Nanobody recognition of a DUF1844 domain

The target is a DUF1844 domain-containing protein from an Acidobacteriota bacterium, and the binder is a nanobody of 117 residues. The interfaces described here come from models, and their effects on binding are computed rather than measured.

Target sequence: MDTQDQNGISFASFVLSLATTTAVHFGDIPDPNTGKRGEPDLAAAGHIIELIAMLQEKTRGNLSSPEEKLLDDLLYELRLRFVQAQQGDRRIVEP

Starting nanobody: QVQLVESGGGLVQAGGSLRLSCAASGIIVVFSDVAWYRQDPGKQRALVARIRNDGSTDYDDSVKGRFTISRDNAKNTVHLQMNSLKPEDTAVYYCNARRARSPDEYWGQGTQVTVSS

Predicted structure:
């Protein structure tokens, strides 16, 4: 039987939604519950990055080429942003 | 490799509407500032609208109230809804993207918008 890709749920939209949640934890976009950008929560961001890395491993050999590329690109972007956040350059104007 | 693909341009009568789309790959829209620029022949590209990674937006004064920039993070796509089009809006429209906190900019190939009287 064919897969259920026609049902509107996609792996791509799922992992991009995780990326959006990580952006909230970095303080890069507003928290949808408060409407405000919070202080960075690098522990929470790091946990989601590790979740995505675990998904990449558990899905090995079972993704389309565009899905594989998306995971590679996403993990690269998230890890780069995580390193930037650890360097503390986000707080340039705090007296 | 970053790629930005614009679509939705064309010929439209004054007062009409068009919706431009910018589909991105190799760059993640939710971590990026994405903008639409337009260029008249012989002139520099001028900012039309921007959506920043934090969701905030800016518009050139000439398009405020008529154009709306938006993004669909799940489809990694940015749109420009253009309403009440005027002949002055005739230009090549370019998608521009920049990773937040990075100097690197990326440009699409452009899409022609022509508004006739």
């Amino acid at each position: 039987m064919d897969t259920q890709d026609q049902n509107g749920i996609s792996f791509a939209s799922f992992v991009l939604s995780l990326a959006t949640t990580t952006a909230v934890h970095f303080g890069d976009i507003p928290d949808p519950n408060t409407g405000k950008r919070g202080e960075p929560d690098l522990a929470a961001a790091g946990h989601i990055i590790e979740l995505i890395a675990m998904l990449q491993e558990k899905t090995r050999g079972n993704l389309s080429s565009p899905e594989e590329k998306l995971l590679d690109d996403l993990l690269y972007e998230l890890r780069l942003r995580f390193v930037q956040a650890q360097q503390g350059d986000r707080r340039i104007v705090e007296p | 490799q970053v790629q930005l693909v614009e679509s939705g341009g064309g010929l439209v009568q004054a007062g009409g509407s068009l919706r431009l789309s910018c589909a991105a790959s190799g760059i993640i829209v939710v971590f990026s500032d994405v903008a639409w620029y337009r260029q008249d022949p012989g002139k520099q590209r001028a900012l039309v609208a921007r959506i920043r990674n934090d969701g905030s937006t800016d518009y050139d004064d000439s398009v405020k109230g008529r154009f709306t920039i938006s993004r669909d993070n799940a489809k990694n796509t940015v749109h420009l809804q253009m309403n009440s089009l005027k002949p002055e809006d005739t230009a090549v429209y370019y998608c521009n993207a920049r990773r937040a906190r990075s100097p690197d900019e990326y440009w699409g190939q452009g899409t022609q918008v022509t508004v006739s009287s």

Residues are numbered sequentially along each chain, not by an antibody scheme. The starting design lies against the target's helices and neighbouring loops. In CDR1, I28 rests on target L16 and E77, V30 on target T20 and I29, and F31 on target A23 and L78. D54 in CDR2 forms a salt bridge with target R37. In CDR3, R99 pairs with target E77 and R101 lies against target R90. Framework residues A74 and N76 meet target S13 and L16. This design is the first running best.

1. The first design combines N53->E and R99->T. N53 grazes target D28 and I29, while R99 holds the salt bridge to target E77. The design ranks lower and is set aside. It has no reliable modelled position, so any explanation is tentative, but threonine cannot replace the ion pair, and glutamate may bring negative charge too near target D28.

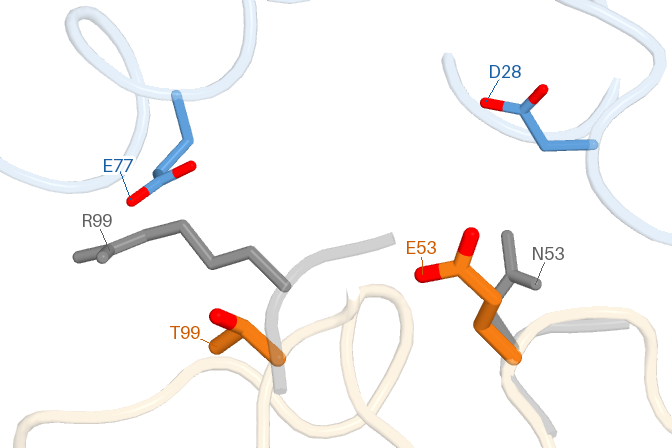
N53->E and R99->T are shown with target D28 and E77, with old side chains in gray, new ones in orange and target residues in blue. Each close-up shows one of several predicted models, with close polar atoms joined by dashes; the discussion ignores those that don't recur across predictions.

2. N53->K and D54->H alter neighbours in CDR2, one at the fringe of the interface and the other paired with target R37. The result is a poorer predicted binder, and the starting design stays. Its placement is uncertain, though losing the carboxylate that complements the arginine is a plausible cost.

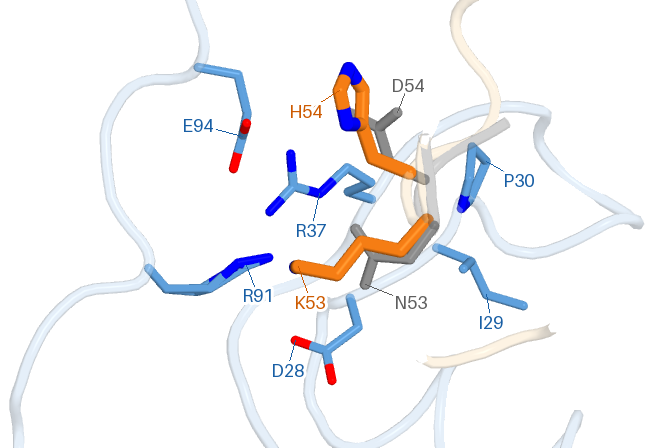
N53->K and D54->H appear with target D28, I29, P30, R37, R91 and E94.

3. G26->E adds an acid where CDR1 skims target K69, D73 and E77, and R99->N shortens the partner of target E77. Together they are predicted to diminish binding, and neither is kept. The model settles on no clear arrangement. Asparagine gives up the salt bridge, and glutamate may be repelled by the target's acids.

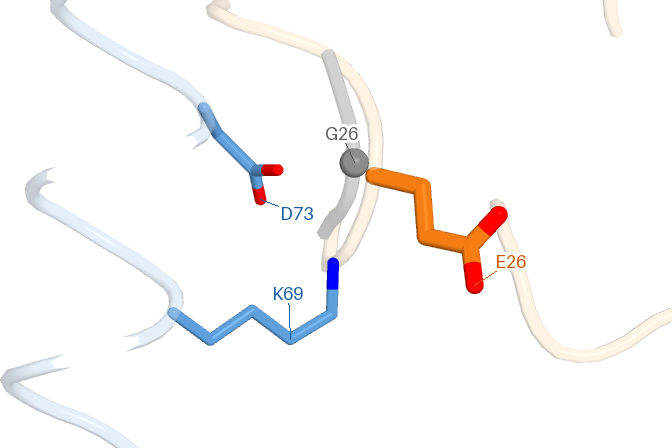
G26->E is overlaid on the earlier design's pose, beside target K69 and D73.

4. I28->F enlarges the residue resting on target L16 and E77, while R101->T shortens the one against target R90. This design ranks higher and becomes the running best. F28 keeps the old contacts and adds target L70, D73 and L74, and T101 meets target Q84. Binder F31 now reaches target E77, against which R99 no longer nestles. The ring probably covers the leucine-rich patch more fully, although removing a positive charge near the target's arginines may also help.

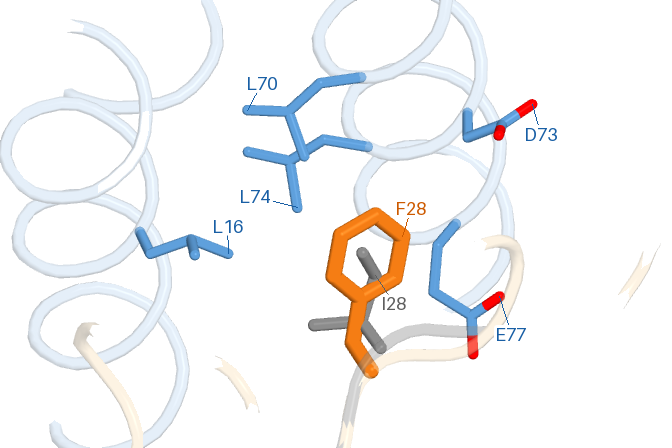
I28->F is shown among target L16, L70, D73, L74 and E77.

5. F31->L replaces a ring touching target A23, E77 and L78, and D33->E lengthens a CDR1 residue with no lasting contact. The pair is predicted to destabilize the complex greatly and is dropped. No dependable pose emerges. Leucine may cover the helical surface less well than a flat ring, but the glutamate could share the blame.

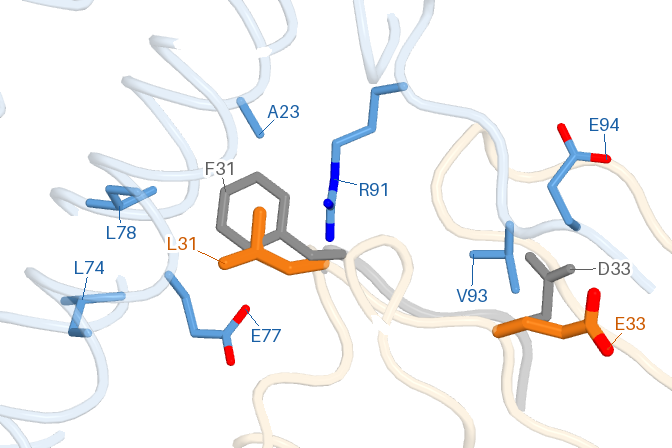
F31->L and D33->E appear with target A23, L74, E77, L78, R91, V93 and E94.

6. N53->D changes a residue that brushes target D28, I29 and R91, and D54->W replaces the partner of target R37. The design ranks far lower, leaving the running best unchanged. Its geometry is unresolved. Tryptophan trades the ion pair for bulk, and an aspartate one position along apparently cannot compensate.

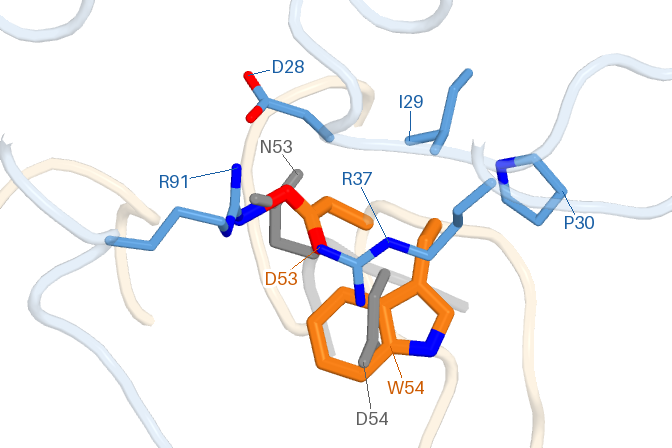
N53->D and D54->W are drawn with target D28, I29, P30, R37 and R91.

7. R52->K changes a CDR2 residue without a regular partner, and T101->F puts a ring where threonine meets target Q84. The modelled interaction gets stronger, and both edits enter the running best. F101 lies against target D28, R81, R90 and R91, and its backbone hydrogen-bonds to target Q84. K52 only grazes target E94, while binder D33 gains a salt bridge with target R91. Aromatic faces pair well with arginine side chains, which makes F101 the likelier contributor.

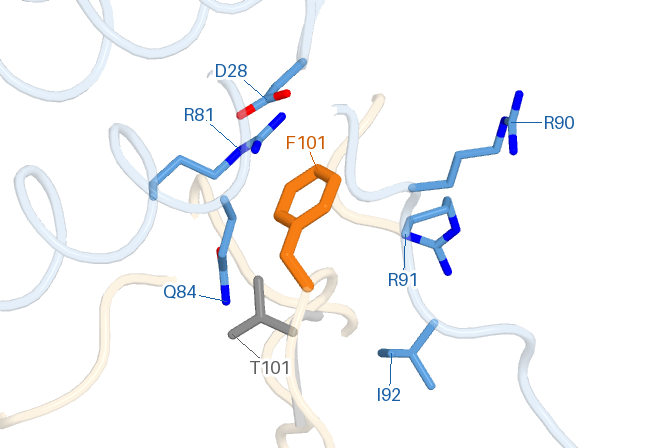
T101->F is shown with target D28, R81, Q84, R90, R91 and I92.

8. G26->T adds a branched side chain near target K69 and D73. A100->W enlarges a CDR3 residue whose backbone hydrogen-bonds to that of target I92. This is a much poorer predicted binder and is not pursued. The model cannot place it with confidence. Either site may lack room, and a large ring could pull the paired backbones apart.

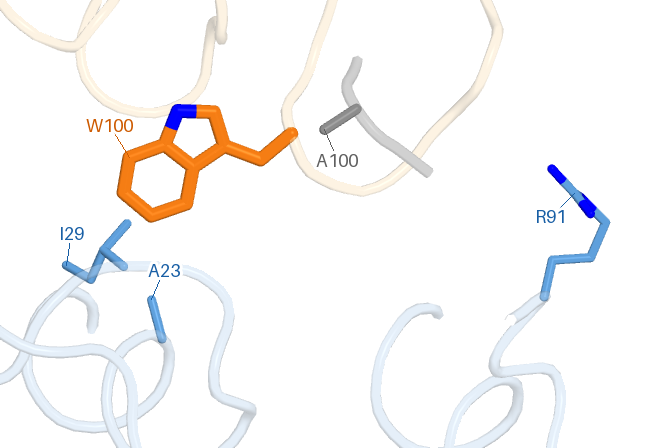
A100->W appears with target A23, I29 and R91.

9. G26->T, beside target K69 and D73, is now paired with F31->L, where the ring contacts target A23, F26 and L78. The design ranks far lower, again without a trustworthy pose, and is discarded. Lost aromatic contact and a constrained CDR1 are both possible causes, since neither edit has been tried alone.

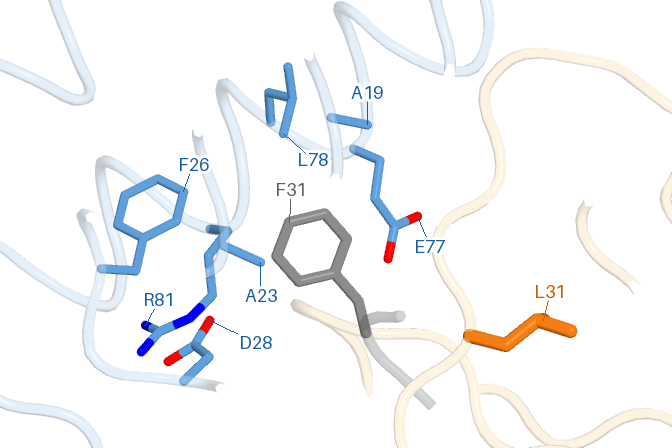
F31->L is overlaid on the earlier design's pose, among target A19, A23, F26, D28, E77, L78 and R81.

10. K52->F replaces the lysine that grazes target E94, and S56->T alters a CDR2 residue with no persistent contact. The edits are predicted to boost binding, and this design takes over as the running best. F52 merely brushes target R91, and T56 still has no partner. The contacts do not explain the gain.

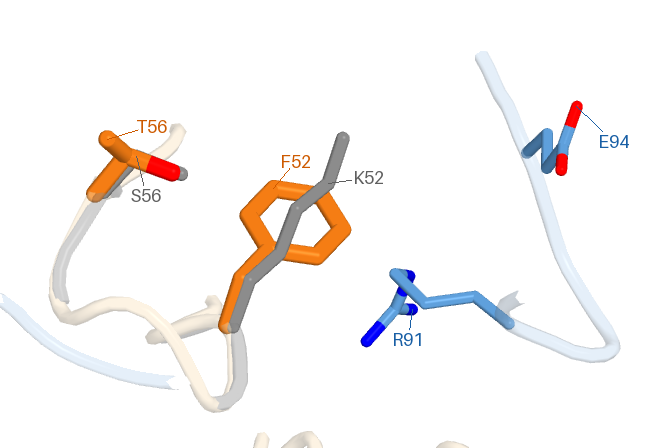
K52->F and S56->T are drawn with target R91 and E94.

11. V30->Y enlarges the residue on target T20 and I29, and F101->H alters the ring lying among target D28, R81, R90 and R91. The modelled interaction gets much weaker, so both are left behind. The nanobody binds in a different pose. Y30 contacts target A23, D28, I29 and R91, with hydrogen bonds to D28 and R91, while H101 touches target Y76 and hydrogen-bonds to target E77. These new bonds apparently do not make up for the arrangement that is lost.

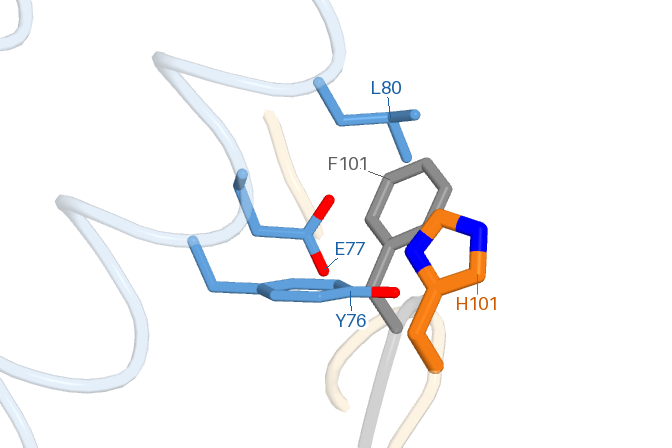
F101->H is shown with target Y76, E77 and L80, with the old binder overlaid on the new pose.

12. D33->Y and R99->H replace the salt-bridge partners of target R91 and E77, respectively. They are predicted to destabilize the complex markedly and are not retained. Y33 lies along target I92, V93 and E94, H99 hydrogen-bonds to target E77, and binder F31 regains contact with that glutamate. Both ion pairs are gone, however, as are the links from binder N53, D54 and F101 to target R91, R37 and Q84. The added surface contact seems a poor exchange for this polar network.

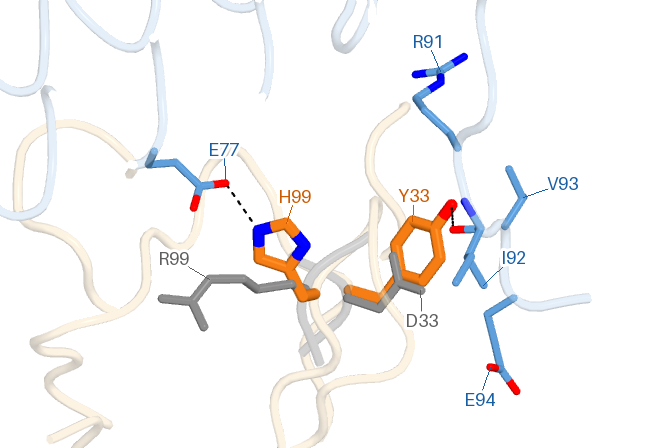
D33->Y and R99->H appear with target E77, R91, I92, V93 and E94.

13. N53->G removes a side chain from a residue now hydrogen-bonded to target R91. F101->Y adds a hydroxyl to the ring beside target D28 and the arginines. The design is a better predicted binder and becomes the running best. Y101 hydrogen-bonds to target D28, reaches target D89, and keeps the arginine contacts and the backbone bond to target Q84. G53 only skims the target, while binder F31, D54 and N76 settle against target E77, R37 and L16. Tyrosine likely adds a polar anchor without sacrificing the ring, though glycine may also ease the fit.

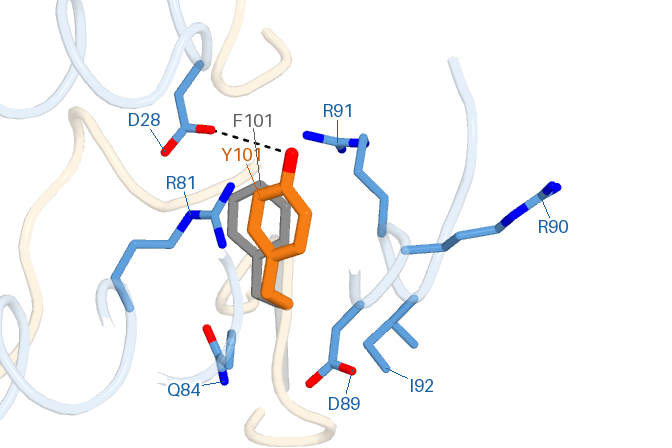
F101->Y is shown with target D28, R81, Q84, D89, R90, R91 and I92.

14. F31->I replaces a ring that now spans target A23, F26, E77, L78 and R81. A100->L enlarges the residue at the backbone bond to target I92. The design ranks far lower and is set aside, with no secure placement on the target. As with the earlier edits at these sites, losing the ring or crowding the backbone pairing could be responsible.

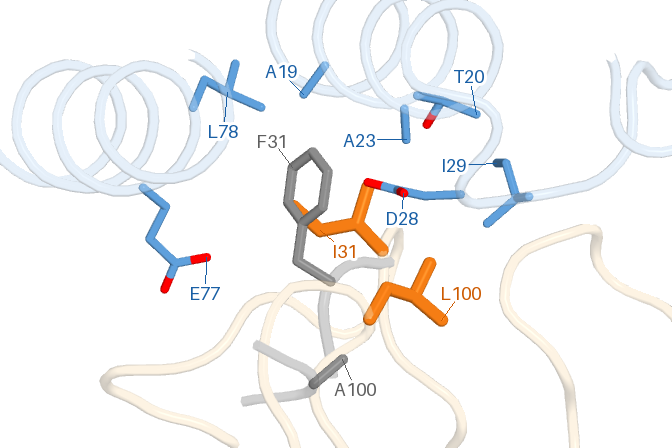
F31->I and A100->L are drawn with target A19, T20, A23, D28, I29, E77 and L78.

15. F28->N puts a small amide on the patch around target L16, L70 and L74. F52->Y adds a hydroxyl to a ring that now rests on target P95. The combination is predicted to diminish binding sharply, and the running best stands. The pose is in doubt, but asparagine is chemically ill matched to leucines and is the likelier cause.

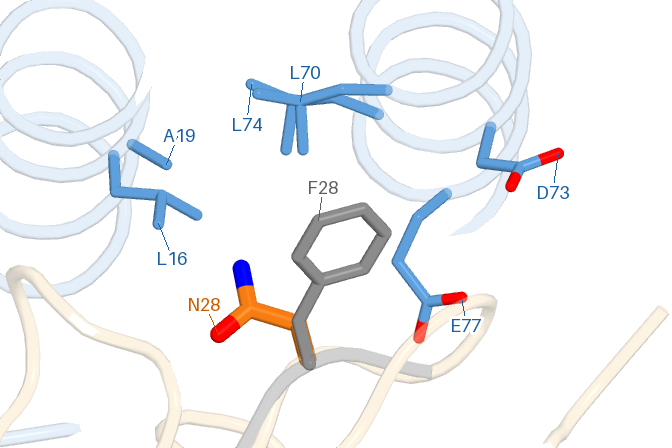
F28->N is overlaid on the earlier design's pose, among target L16, A19, L70, D73, L74 and E77.

16. F52->T removes the ring on target P95, and Y101->R restores the original residue at the site between target D28 and the arginines. The modelled interaction becomes much weaker, and neither edit stays. T52 has no stable contact. R101 forms a salt bridge with target D28 but sits close to the positive charges of target R81 and R91, so repulsion probably offsets the new pair. Binder F31 and R99 also lose close contact with target E77, and S102 loses its hydrogen bond to target Q84.

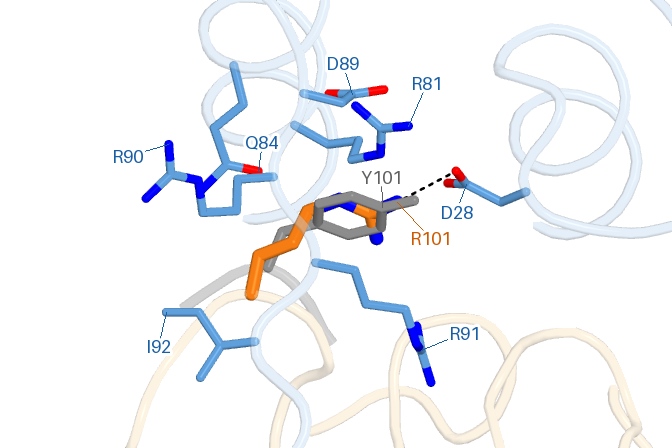
Y101->R appears with target D28, R81, Q84, D89, R90, R91 and I92.

17. G26->R places a long, charged side chain near target K69 and D73, and F28->W enlarges the ring on the leucine patch. This much poorer predicted binder is passed over. R26 pairs with target D73 but approaches the like charge of target K69. W28 keeps the phenylalanine's contacts and hydrogen-bonds to the backbone of target D73. Meanwhile, binder Q1, N73 and N76 lose their hold on target K69, T20 and L16, suggesting that the added bulk pushes the framework away.

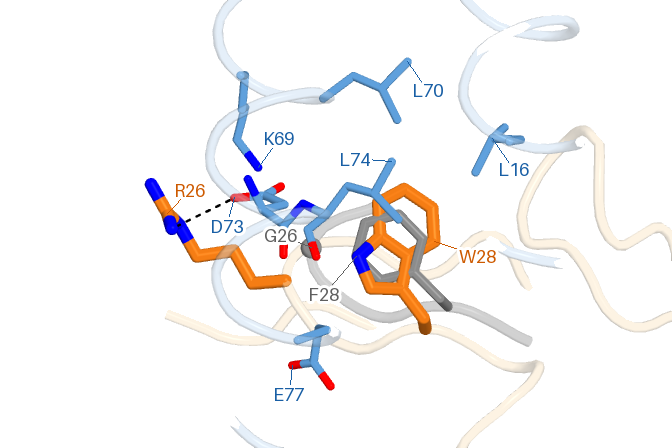
G26->R and F28->W are shown with target L16, K69, L70, D73, L74 and E77.

18. G26->A adds a methyl group near target K69 and D73, and D33->E lengthens the partner of target R91 while keeping its charge. The design ranks far lower and is dropped. No convincing pose is available to explain why. CDR1 may depend on glycine's backbone freedom, or the salt bridge on aspartate's shorter reach.

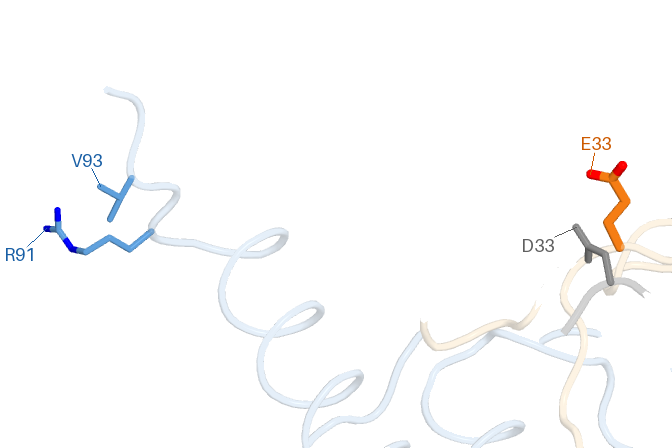
D33->E is drawn with target R91 and V93.

19. A100->S adds a hydroxyl at the backbone link to target I92, and Y101->M substitutes a flexible chain for the ring among target D28 and the arginines. The edits are predicted to destabilize the complex severely and are not adopted. S100 loses the backbone bond, and M101 touches only target Q84. Binder Q1, F31 and D33 also lose their contacts with target K69, E77 and R91. Without the ring, CDR3 probably holds the target's loop less firmly, though serine may contribute.

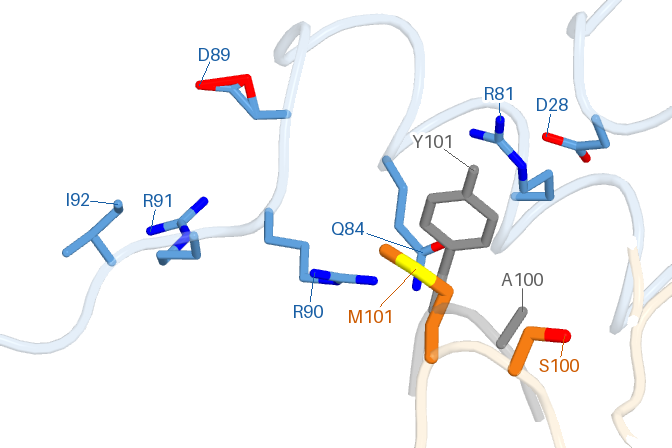
A100->S and Y101->M appear with target D28, R81, Q84, D89, R90, R91 and I92.

The best design overall is design 13, which carries I28->F, R52->F, N53->G, S56->T and R101->Y relative to the start. It ranks far higher than the starting design, and its interface is predicted with confidence.

Final nanobody: QVQLVESGGGLVQAGGSLRLSCAASGIFVVFSDVAWYRQDPGKQRALVARIFGDGTTDYDDSVKGRFTISRDNAKNTVHLQMNSLKPEDTAVYYCNARRAYSPDEYWGQGTQVTVSS

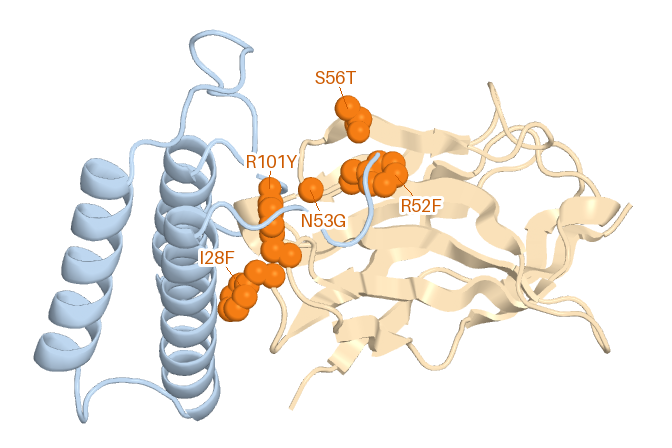
The whole final complex is shown with the target in pale blue, the binder in pale orange and the side chains that differ from the start as orange spheres.

Because the edits come in pairs, the preferences at single positions are inferences. The predictions favor aromatic rings at the heart of this interface: binder F28 on target L16, L70 and L74, F31 across target A23, F26 and L78, and Y101 among target R81, R90 and R91, with its hydroxyl available to target D28. Binder F52 adds a smaller contact with target P95.

Around these rings, the predictions favor keeping the salt bridges from binder D33, D54 and R99 to target R91, R37 and E77. They also favor small residues nearby: glycine at binder positions 26 and 53, and alanine at 100, whose backbone pairs with target I92. They disfavor replacing the central rings with aliphatic or small polar side chains, placing a positive charge at binder position 101, and adding bulk to CDR1 that shifts the pose or displaces the framework.